# Side chains at the interface of a minibinder and a DUF3795 protein

The surface covered by this minibinder lay on a DUF3795 domain-containing protein from Candidatus Lokiarchaeota. It combined a hydrophobic patch at the end of a helix, tryptophan-bearing loops, and a scattering of polar and charged side chains. All structures and binding outcomes described here were predicted by computation, not measured.

Target sequence: MKDVKTFRIQKIISVCGLDCSNCQIYQAPINPRIASKLVRIFDKMWDNVKPEDFHCSTCRGELSECWTKECWIRDCCINDKKLEYCYQCQEFPCTGLEDRANKNKGYKIALNNLKKMKKKEK

Starting binder, 79 residues: SEAERAVASFSDSQARAYIEKVSDDILFIKGEVAAGSHNKVENKIKRFLKEAEKKGMTSVQTAAQLLKWKMATQAAVNQ

Co-folded model of the target and the binder:
């Protein structure tokens, strides 16, 4: 199928700037190889890990279907401040986002995504 | 175990510092696989640390368990 090249992964930017389309948890339901890899990696700290445990509705989906239900960033952005993205907050970039970015490369990229999005909005 | 031997000689203060380091290492390794897993892994570690304190585990024992998890996770990623 030559047109497989035109079938691109659509970016899905979370409230915190992570690209959910690049997250293996989000990809796992449609890619058994990813699900199997995640089972192998995550069964070290959790018991009874199964491939179907790995799925995520994203921040704007059903909370019961999110990979993590306890996310202060999502709670703050969507529930408390009623925003679509953290870059829309007057406190942006808040210390919580900066601290997370300093500890985690993925969140550093996420914070930069939000900064780019903010600039484009102006 | 290898993890227990690696931290057996730590003072309490050395073990507490090491707990923080190895927790960050676990977050890094799993974060390279799935950045969206950060909150869940962090919460698992936090719950373990609270349960370890409740059970009266020493800082050396706690560091050893975290190091076991780090070593096992790295081995699985390398497969």

Helices 2 and 4 of the binder lay against the patch formed by target I41, F42 and M45. Helix 3 reached target W46, W67, E70 and R100, and the short loop before it touched target I25. Each variant was compared with the parent sequence, meaning the best design up to that point.

## Target R100 and the binder's fourth helix

The binder mutation E42R sharply decreased predicted affinity. E42 had formed a salt bridge with target R100, whereas the arginine found no stable partner, and binder H38 lost its hold on R100 too. Placing a positive charge opposite another probably disturbed this whole corner.

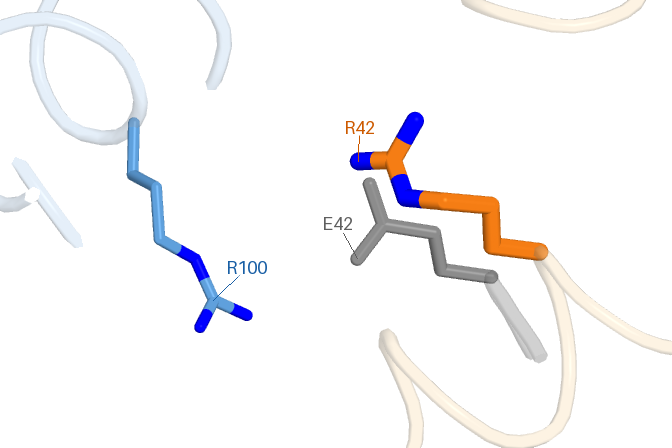
E42R beside target R100, with the old side chain in gray, the new one in orange and the target in blue. Dashes in these pictures mark polar contacts in a single prediction; the discussion ignores those that don't recur across predictions.

V77F, in helix 4, caused a large decrease in predicted affinity. Valine had rested against target I41, but phenylalanine only grazed target I41 and K37. A bigger hydrophobic group helps only if it can settle against something, and this ring apparently could not.

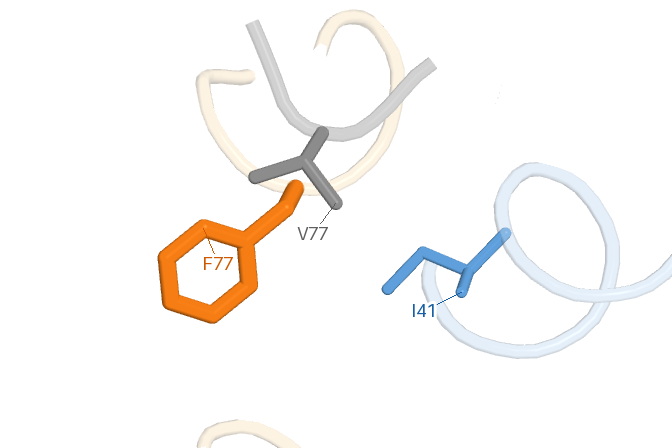
V77F shown with target I41.

With T73H, predicted affinity decreased. Threonine had scarcely reached target I41 and K44, while histidine hydrogen-bonded to the I41 backbone and lay against target K44 and M45. Elsewhere, binder K40 gained contact with target W46, but binder K30 and H38 lost packing against target M45 and R100, respectively. Those losses may have outweighed the gains.

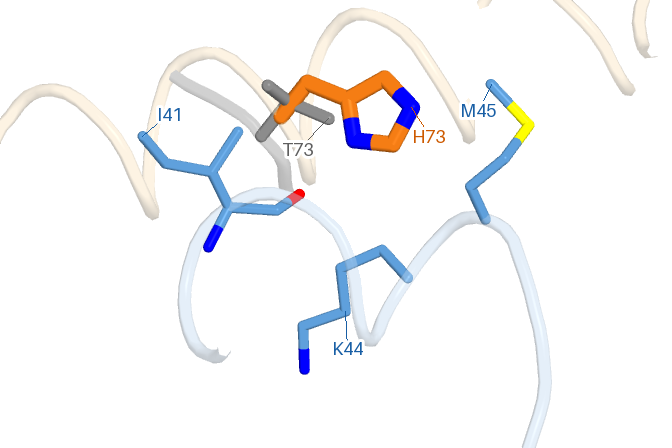
T73H among target I41, K44 and M45.

## Helices 3 and 4 along the tryptophan loops

S37D and K40D together decreased predicted affinity steeply. In the parent sequence, S37 nestled against target F42 and W67, and K40 lay along W67 and hydrogen-bonded to its backbone. The variant could not be placed reliably on the target. Carboxylates are costly to bury beside aromatic rings, and aspartate cannot replace lysine as a hydrogen-bond donor, so either mutation could have been responsible.

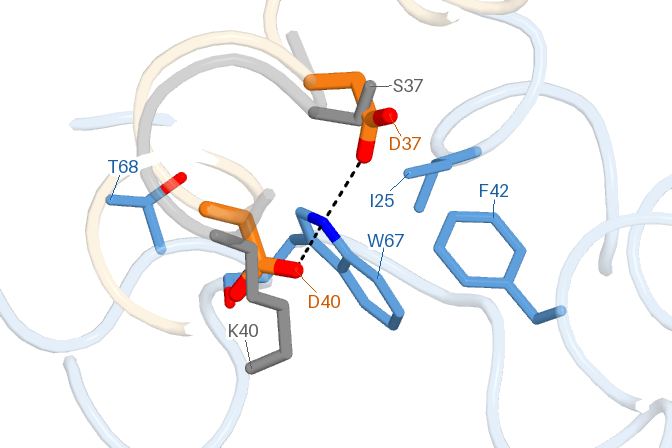
S37D and K40D with target I25, F42, W67 and T68.

Predicted affinity also fell far when K44R was paired with A76T. Binder K44 had contacted target M45 and W46 and bonded to the M45 backbone, while A76 sat against target R40 and I41. No dependable binding arrangement emerged, leaving it unclear whether arginine's broad tip or threonine's branching was the obstacle.

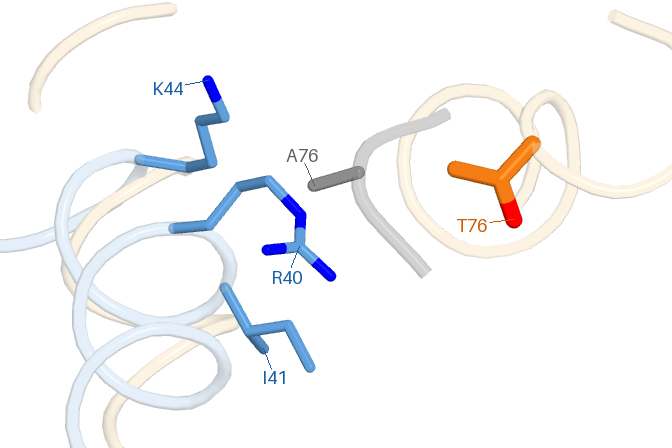
A76T near target R40, I41 and K44, with the variant superimposed on the parent's pose.

Combining K40I with T73E produced a large decrease in predicted affinity. Isoleucine lacks the amine that lysine offered to the backbone of target W67, and glutamate introduced a charge where T73 had skimmed target I41 and K44. Both were plausible costs, but the modelled complex was too uncertain to show new contacts.

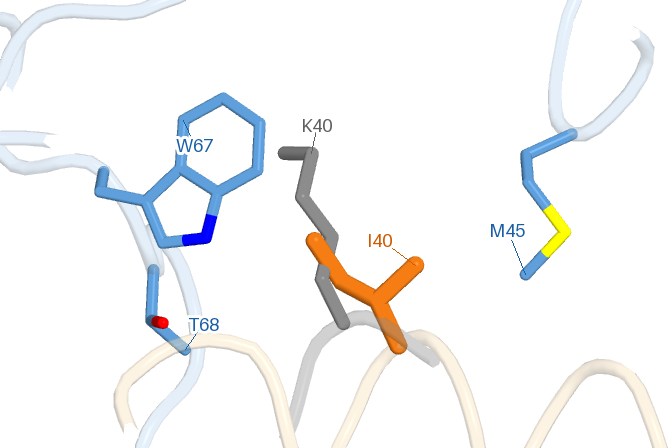
K40I with target M45, W67 and T68.

N39Y decreased predicted affinity. Tyrosine kept the asparagine's contacts with target T68 and C71 and extended to target E70 and W72, but gave up the hydrogen bond to target R100. The wider footprint seemingly did not repay the loss of that polar link.

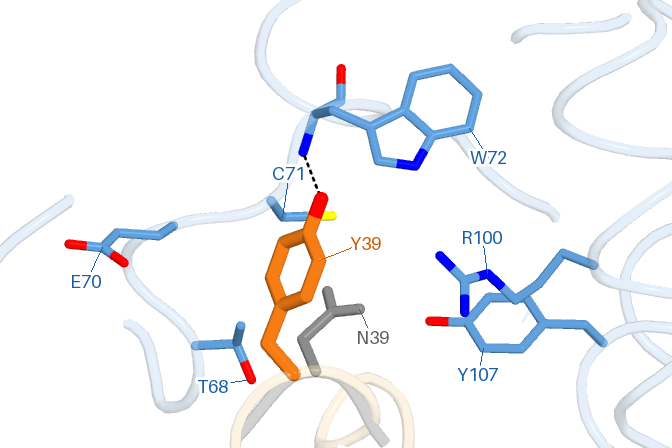
N39Y amid target T68, E70, C71, W72, R100 and Y107.

The pair K44F and R47N left predicted affinity essentially unchanged. Phenylalanine stayed against target M45 but lost the lysine's backbone hydrogen bond and its contact with target W46, and asparagine dropped the salt bridge to target E70. New hydrogen bonds from binder G31 and E32 to target N104 and K105 may have compensated. Neither mutation was kept.

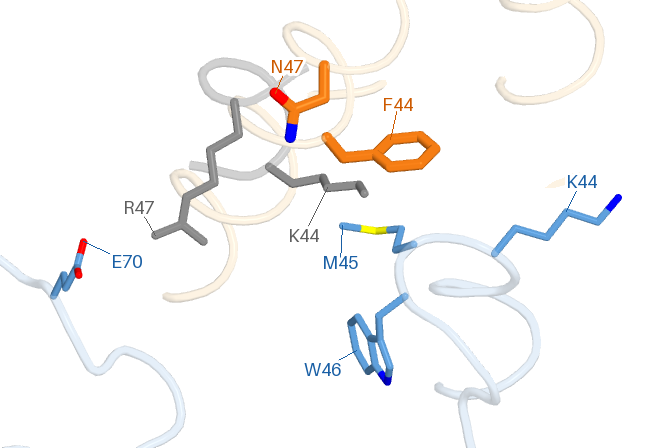
Binder mutations K44F and R47N with target K44, M45, W46 and E70.

## Helices 2 and 3 over the hydrophobic patch

A decrease in predicted affinity followed V33W. Tryptophan preserved the backbone hydrogen bond to target Q24 and the contact with target I41, and added packing against target Q24 and K37. However, binder I26 and I45 both came away from target M45, suggesting that the large ring was accommodated at the expense of packing elsewhere.

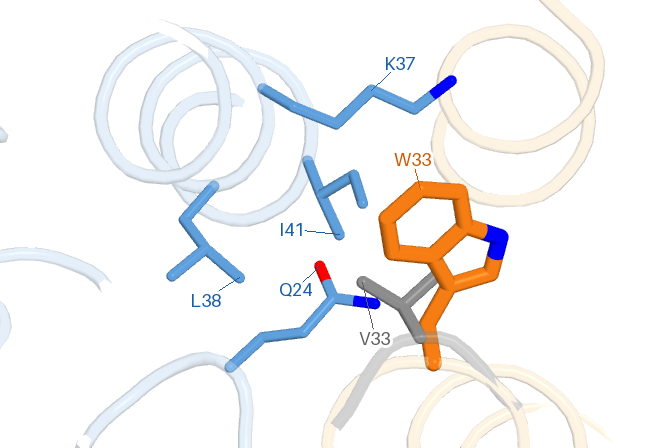
V33W beside target Q24, K37, L38 and I41.

S37K greatly decreased predicted affinity. Serine had fitted against target F42 and W67, and with lysine in its place the binder had no well-defined position. A long, charged side chain was probably hard to house against these rings.

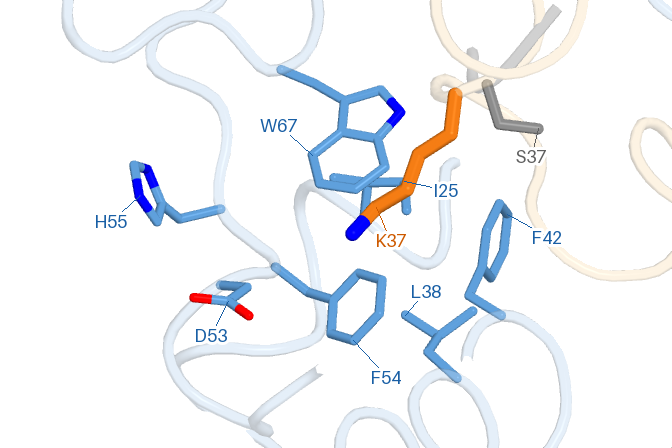
S37K overlaid on the parent's pose, with target residues including I25, F42, F54 and W67.

Predicted affinity dropped sharply with K30Q. Lysine had lain across target F42 and M45 while hydrogen-bonding to the backbone of target I41, and the glutamine variant gave no trustworthy complex. Glutamine can also donate a hydrogen bond, so the missing feature may have been lysine's long hydrocarbon stem.

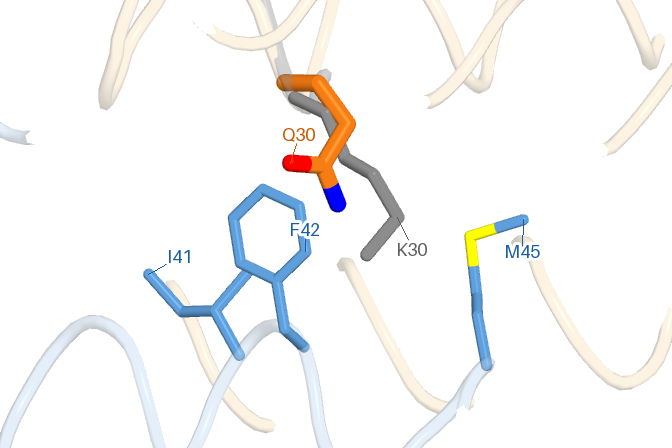
K30Q facing target I41, F42 and M45.

S37E brought a steep decrease in predicted affinity. The binder again lacked a reliable placement, so nothing could be seen replacing serine's contacts with target F42 and W67. Glutamate, lysine and, in a double mutant, aspartate had all fared badly here. This pointed to a site intolerant of added bulk or of charge of either sign.

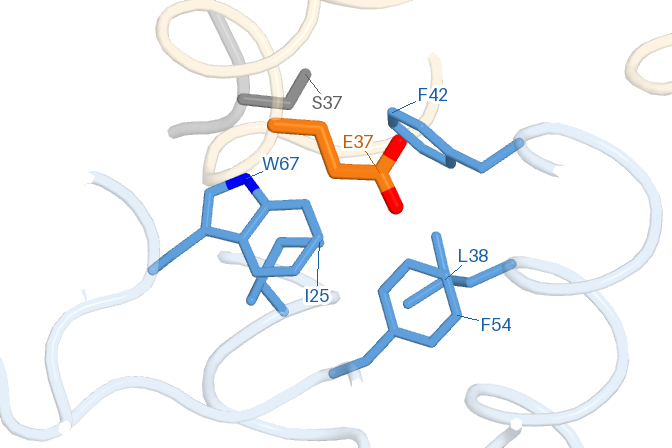
S37E laid onto the parent's pose, near target I25, L38, F42, F54 and W67.

Together, E32D and I45R decreased predicted affinity. Either acid at binder position 32 only brushed target K105. Arginine at position 45 lost isoleucine's contact with target M45 and found no lasting substitute, and binder K30 also slipped off M45. I45R was therefore the likelier cause, although it was not tested alone.

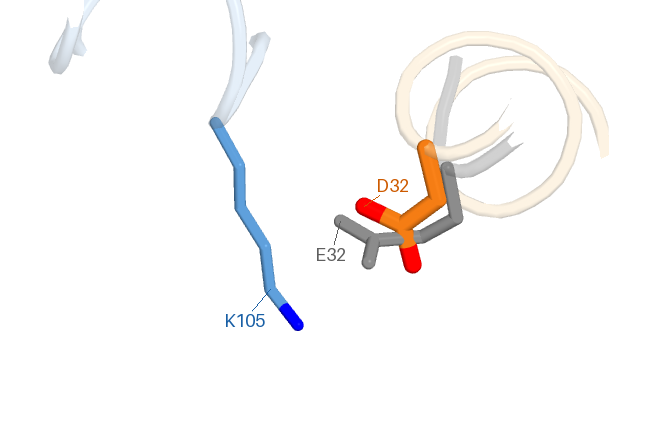
E32D next to target K105.

## The binder's loop and its flanking helices

A34D increased predicted affinity. Aspartate touched target I25 just as alanine had, so the local contacts did not explain the gain. Nearby, binder S37 acquired a hydrogen bond to target W67, and binder N39 to the backbone of target E70. Binder K30 shifted from target F42 and M45 onto I41, while binder I45 left M45. A small repositioning may have favored the polar contacts. A34D became part of the parent sequence.

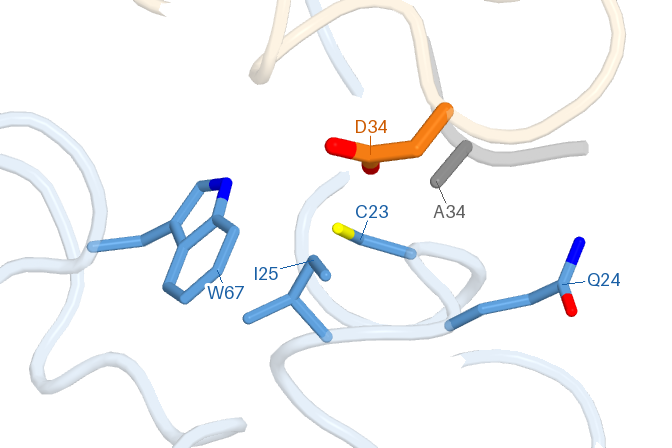
A34D with target C23, Q24, I25 and W67.

Adding K30F and G36A raised predicted affinity further. Phenylalanine surrendered lysine's hydrogen bond to the backbone of target I41 but spread across target I41, F42, M45 and W46. Taken with K30Q, this suggested that nonpolar surface mattered more here than hydrogen bonding. At binder position 36, the backbone hydrogen bond moved from target T68 to W67, and alanine may also have steadied the helix. This variant alone could not divide the credit, and both mutations were carried forward.

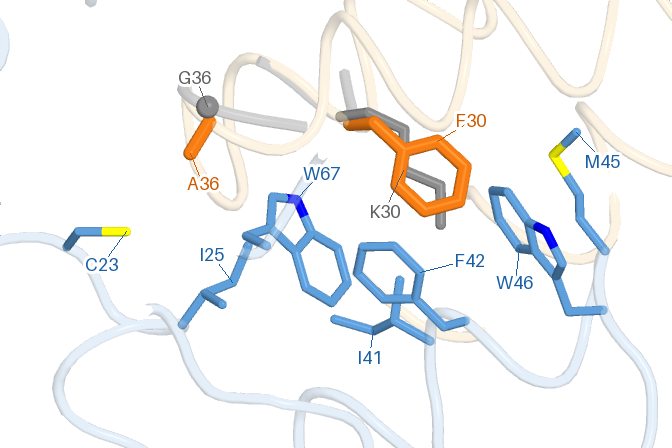
K30F and G36A with target residues including I41, F42, M45, W46 and W67.

Predicted affinity held about steady with N39D. Aspartate remained against target T68, lost target C71, and turned the hydrogen bond with target R100 into a salt bridge. Unlike tyrosine, it preserved a link to that arginine, which may explain why it was tolerated. The parent sequence kept N39.

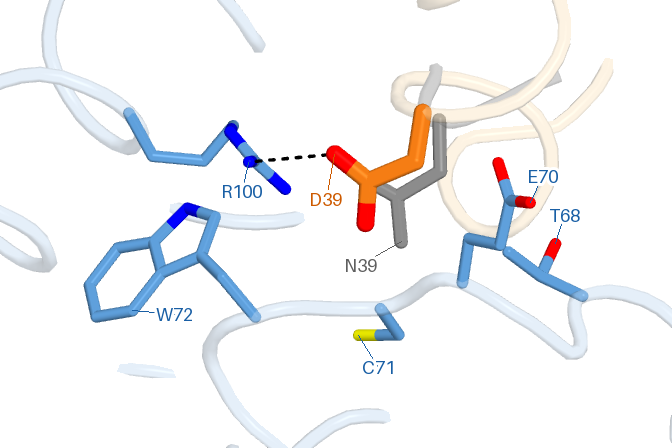
N39D among target T68, E70, C71, W72 and R100.

S13A with the reversion A36G made no appreciable difference to predicted affinity. Binder position 13 had no persistent target contact in either form. Glycine at 36 lost the backbone hydrogen bond to target W67, while binder S37 gained a bond to that residue. Since A36 appeared dispensable, K30F had probably supplied most of their joint gain. The parent sequence stayed as it was.

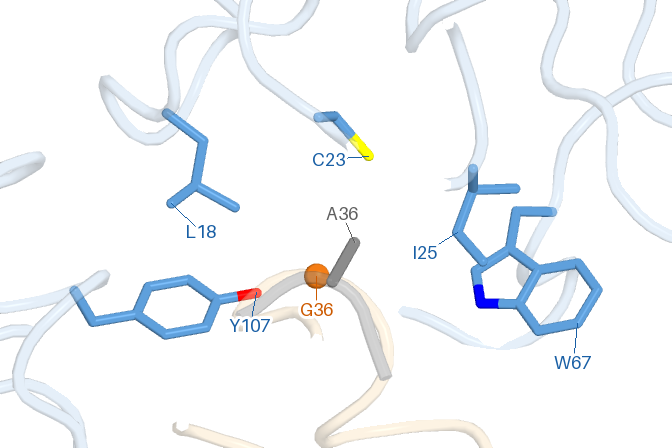
A36G near target L18, C23, I25, W67 and Y107.

The combination of D34E and A76M increased predicted affinity. Glutamate retained aspartate's contact with target I25 and its bond to the backbone of target Q24. With its longer reach, it also met target C23 and hydrogen-bonded to the Q24 side chain. Methionine lay against target R40, I41 and K44, as alanine had in the parent sequence, though a backbone hydrogen bond to R40 was lost. Glutamate's reach, methionine's larger nonpolar surface or both could have helped, and both mutations were kept.

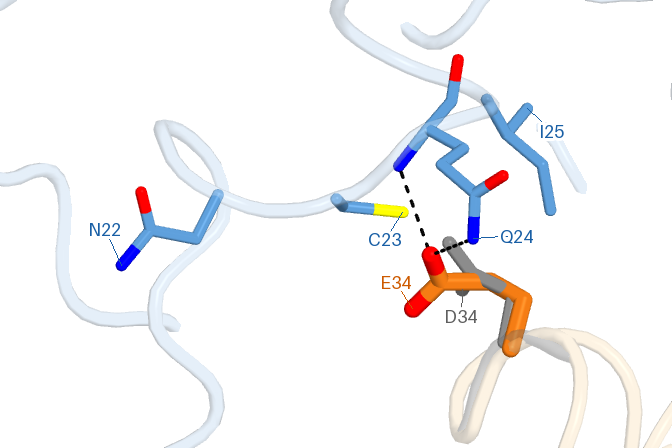
D34E beside target N22, C23, Q24 and I25.

## The interface as a whole

The best design overall: SEAERAVASFSDSQARAYIEKVSDDILFIFGEVEAASHNKVENKIKRFLKEAEKKGMTSVQTAAQLLKWKMATQAMVNQ

It carried K30F, A34E, G36A and A76M relative to the starting binder. Its predicted affinity was far higher, and its interface was modelled with confidence.

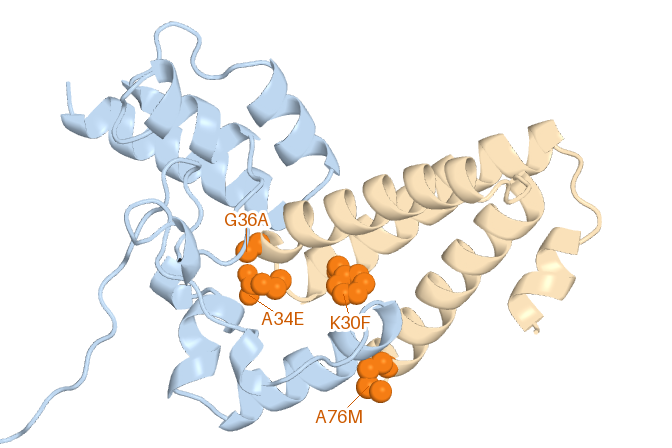
The final complex, with the target in pale blue, the binder in pale orange and side chains that differ from the start as orange spheres.

The predictions favored nonpolar cover for target I41, F42, M45 and W46. On the binder, that meant phenylalanine at 30, supported by isoleucine at 26, compact valines at 33 and 77, and methionine at 76, whose own contribution was not isolated. In the loop, they favored an acidic residue at 34 beside target Q24 and I25.

Along binder helix 3, the preferred pattern was glycine or alanine at 36, a small neutral serine at 37, and asparagine or aspartate at 39 facing target R100. Lysine remained at binder position 40 against target W67, though its replacements were tested only in pairs. Binder K44 and R47 could be exchanged together for phenylalanine and asparagine at little predicted cost.

The predictions disfavored charged residues at binder position 37, glutamine at 30, arginine at 42 and probably 45, and bulky rings at 33, 39, 73 and 77. Several of those rings gained contacts while predicted affinity decreased, so a larger side chain was best judged by what it displaced as well as by what it touched.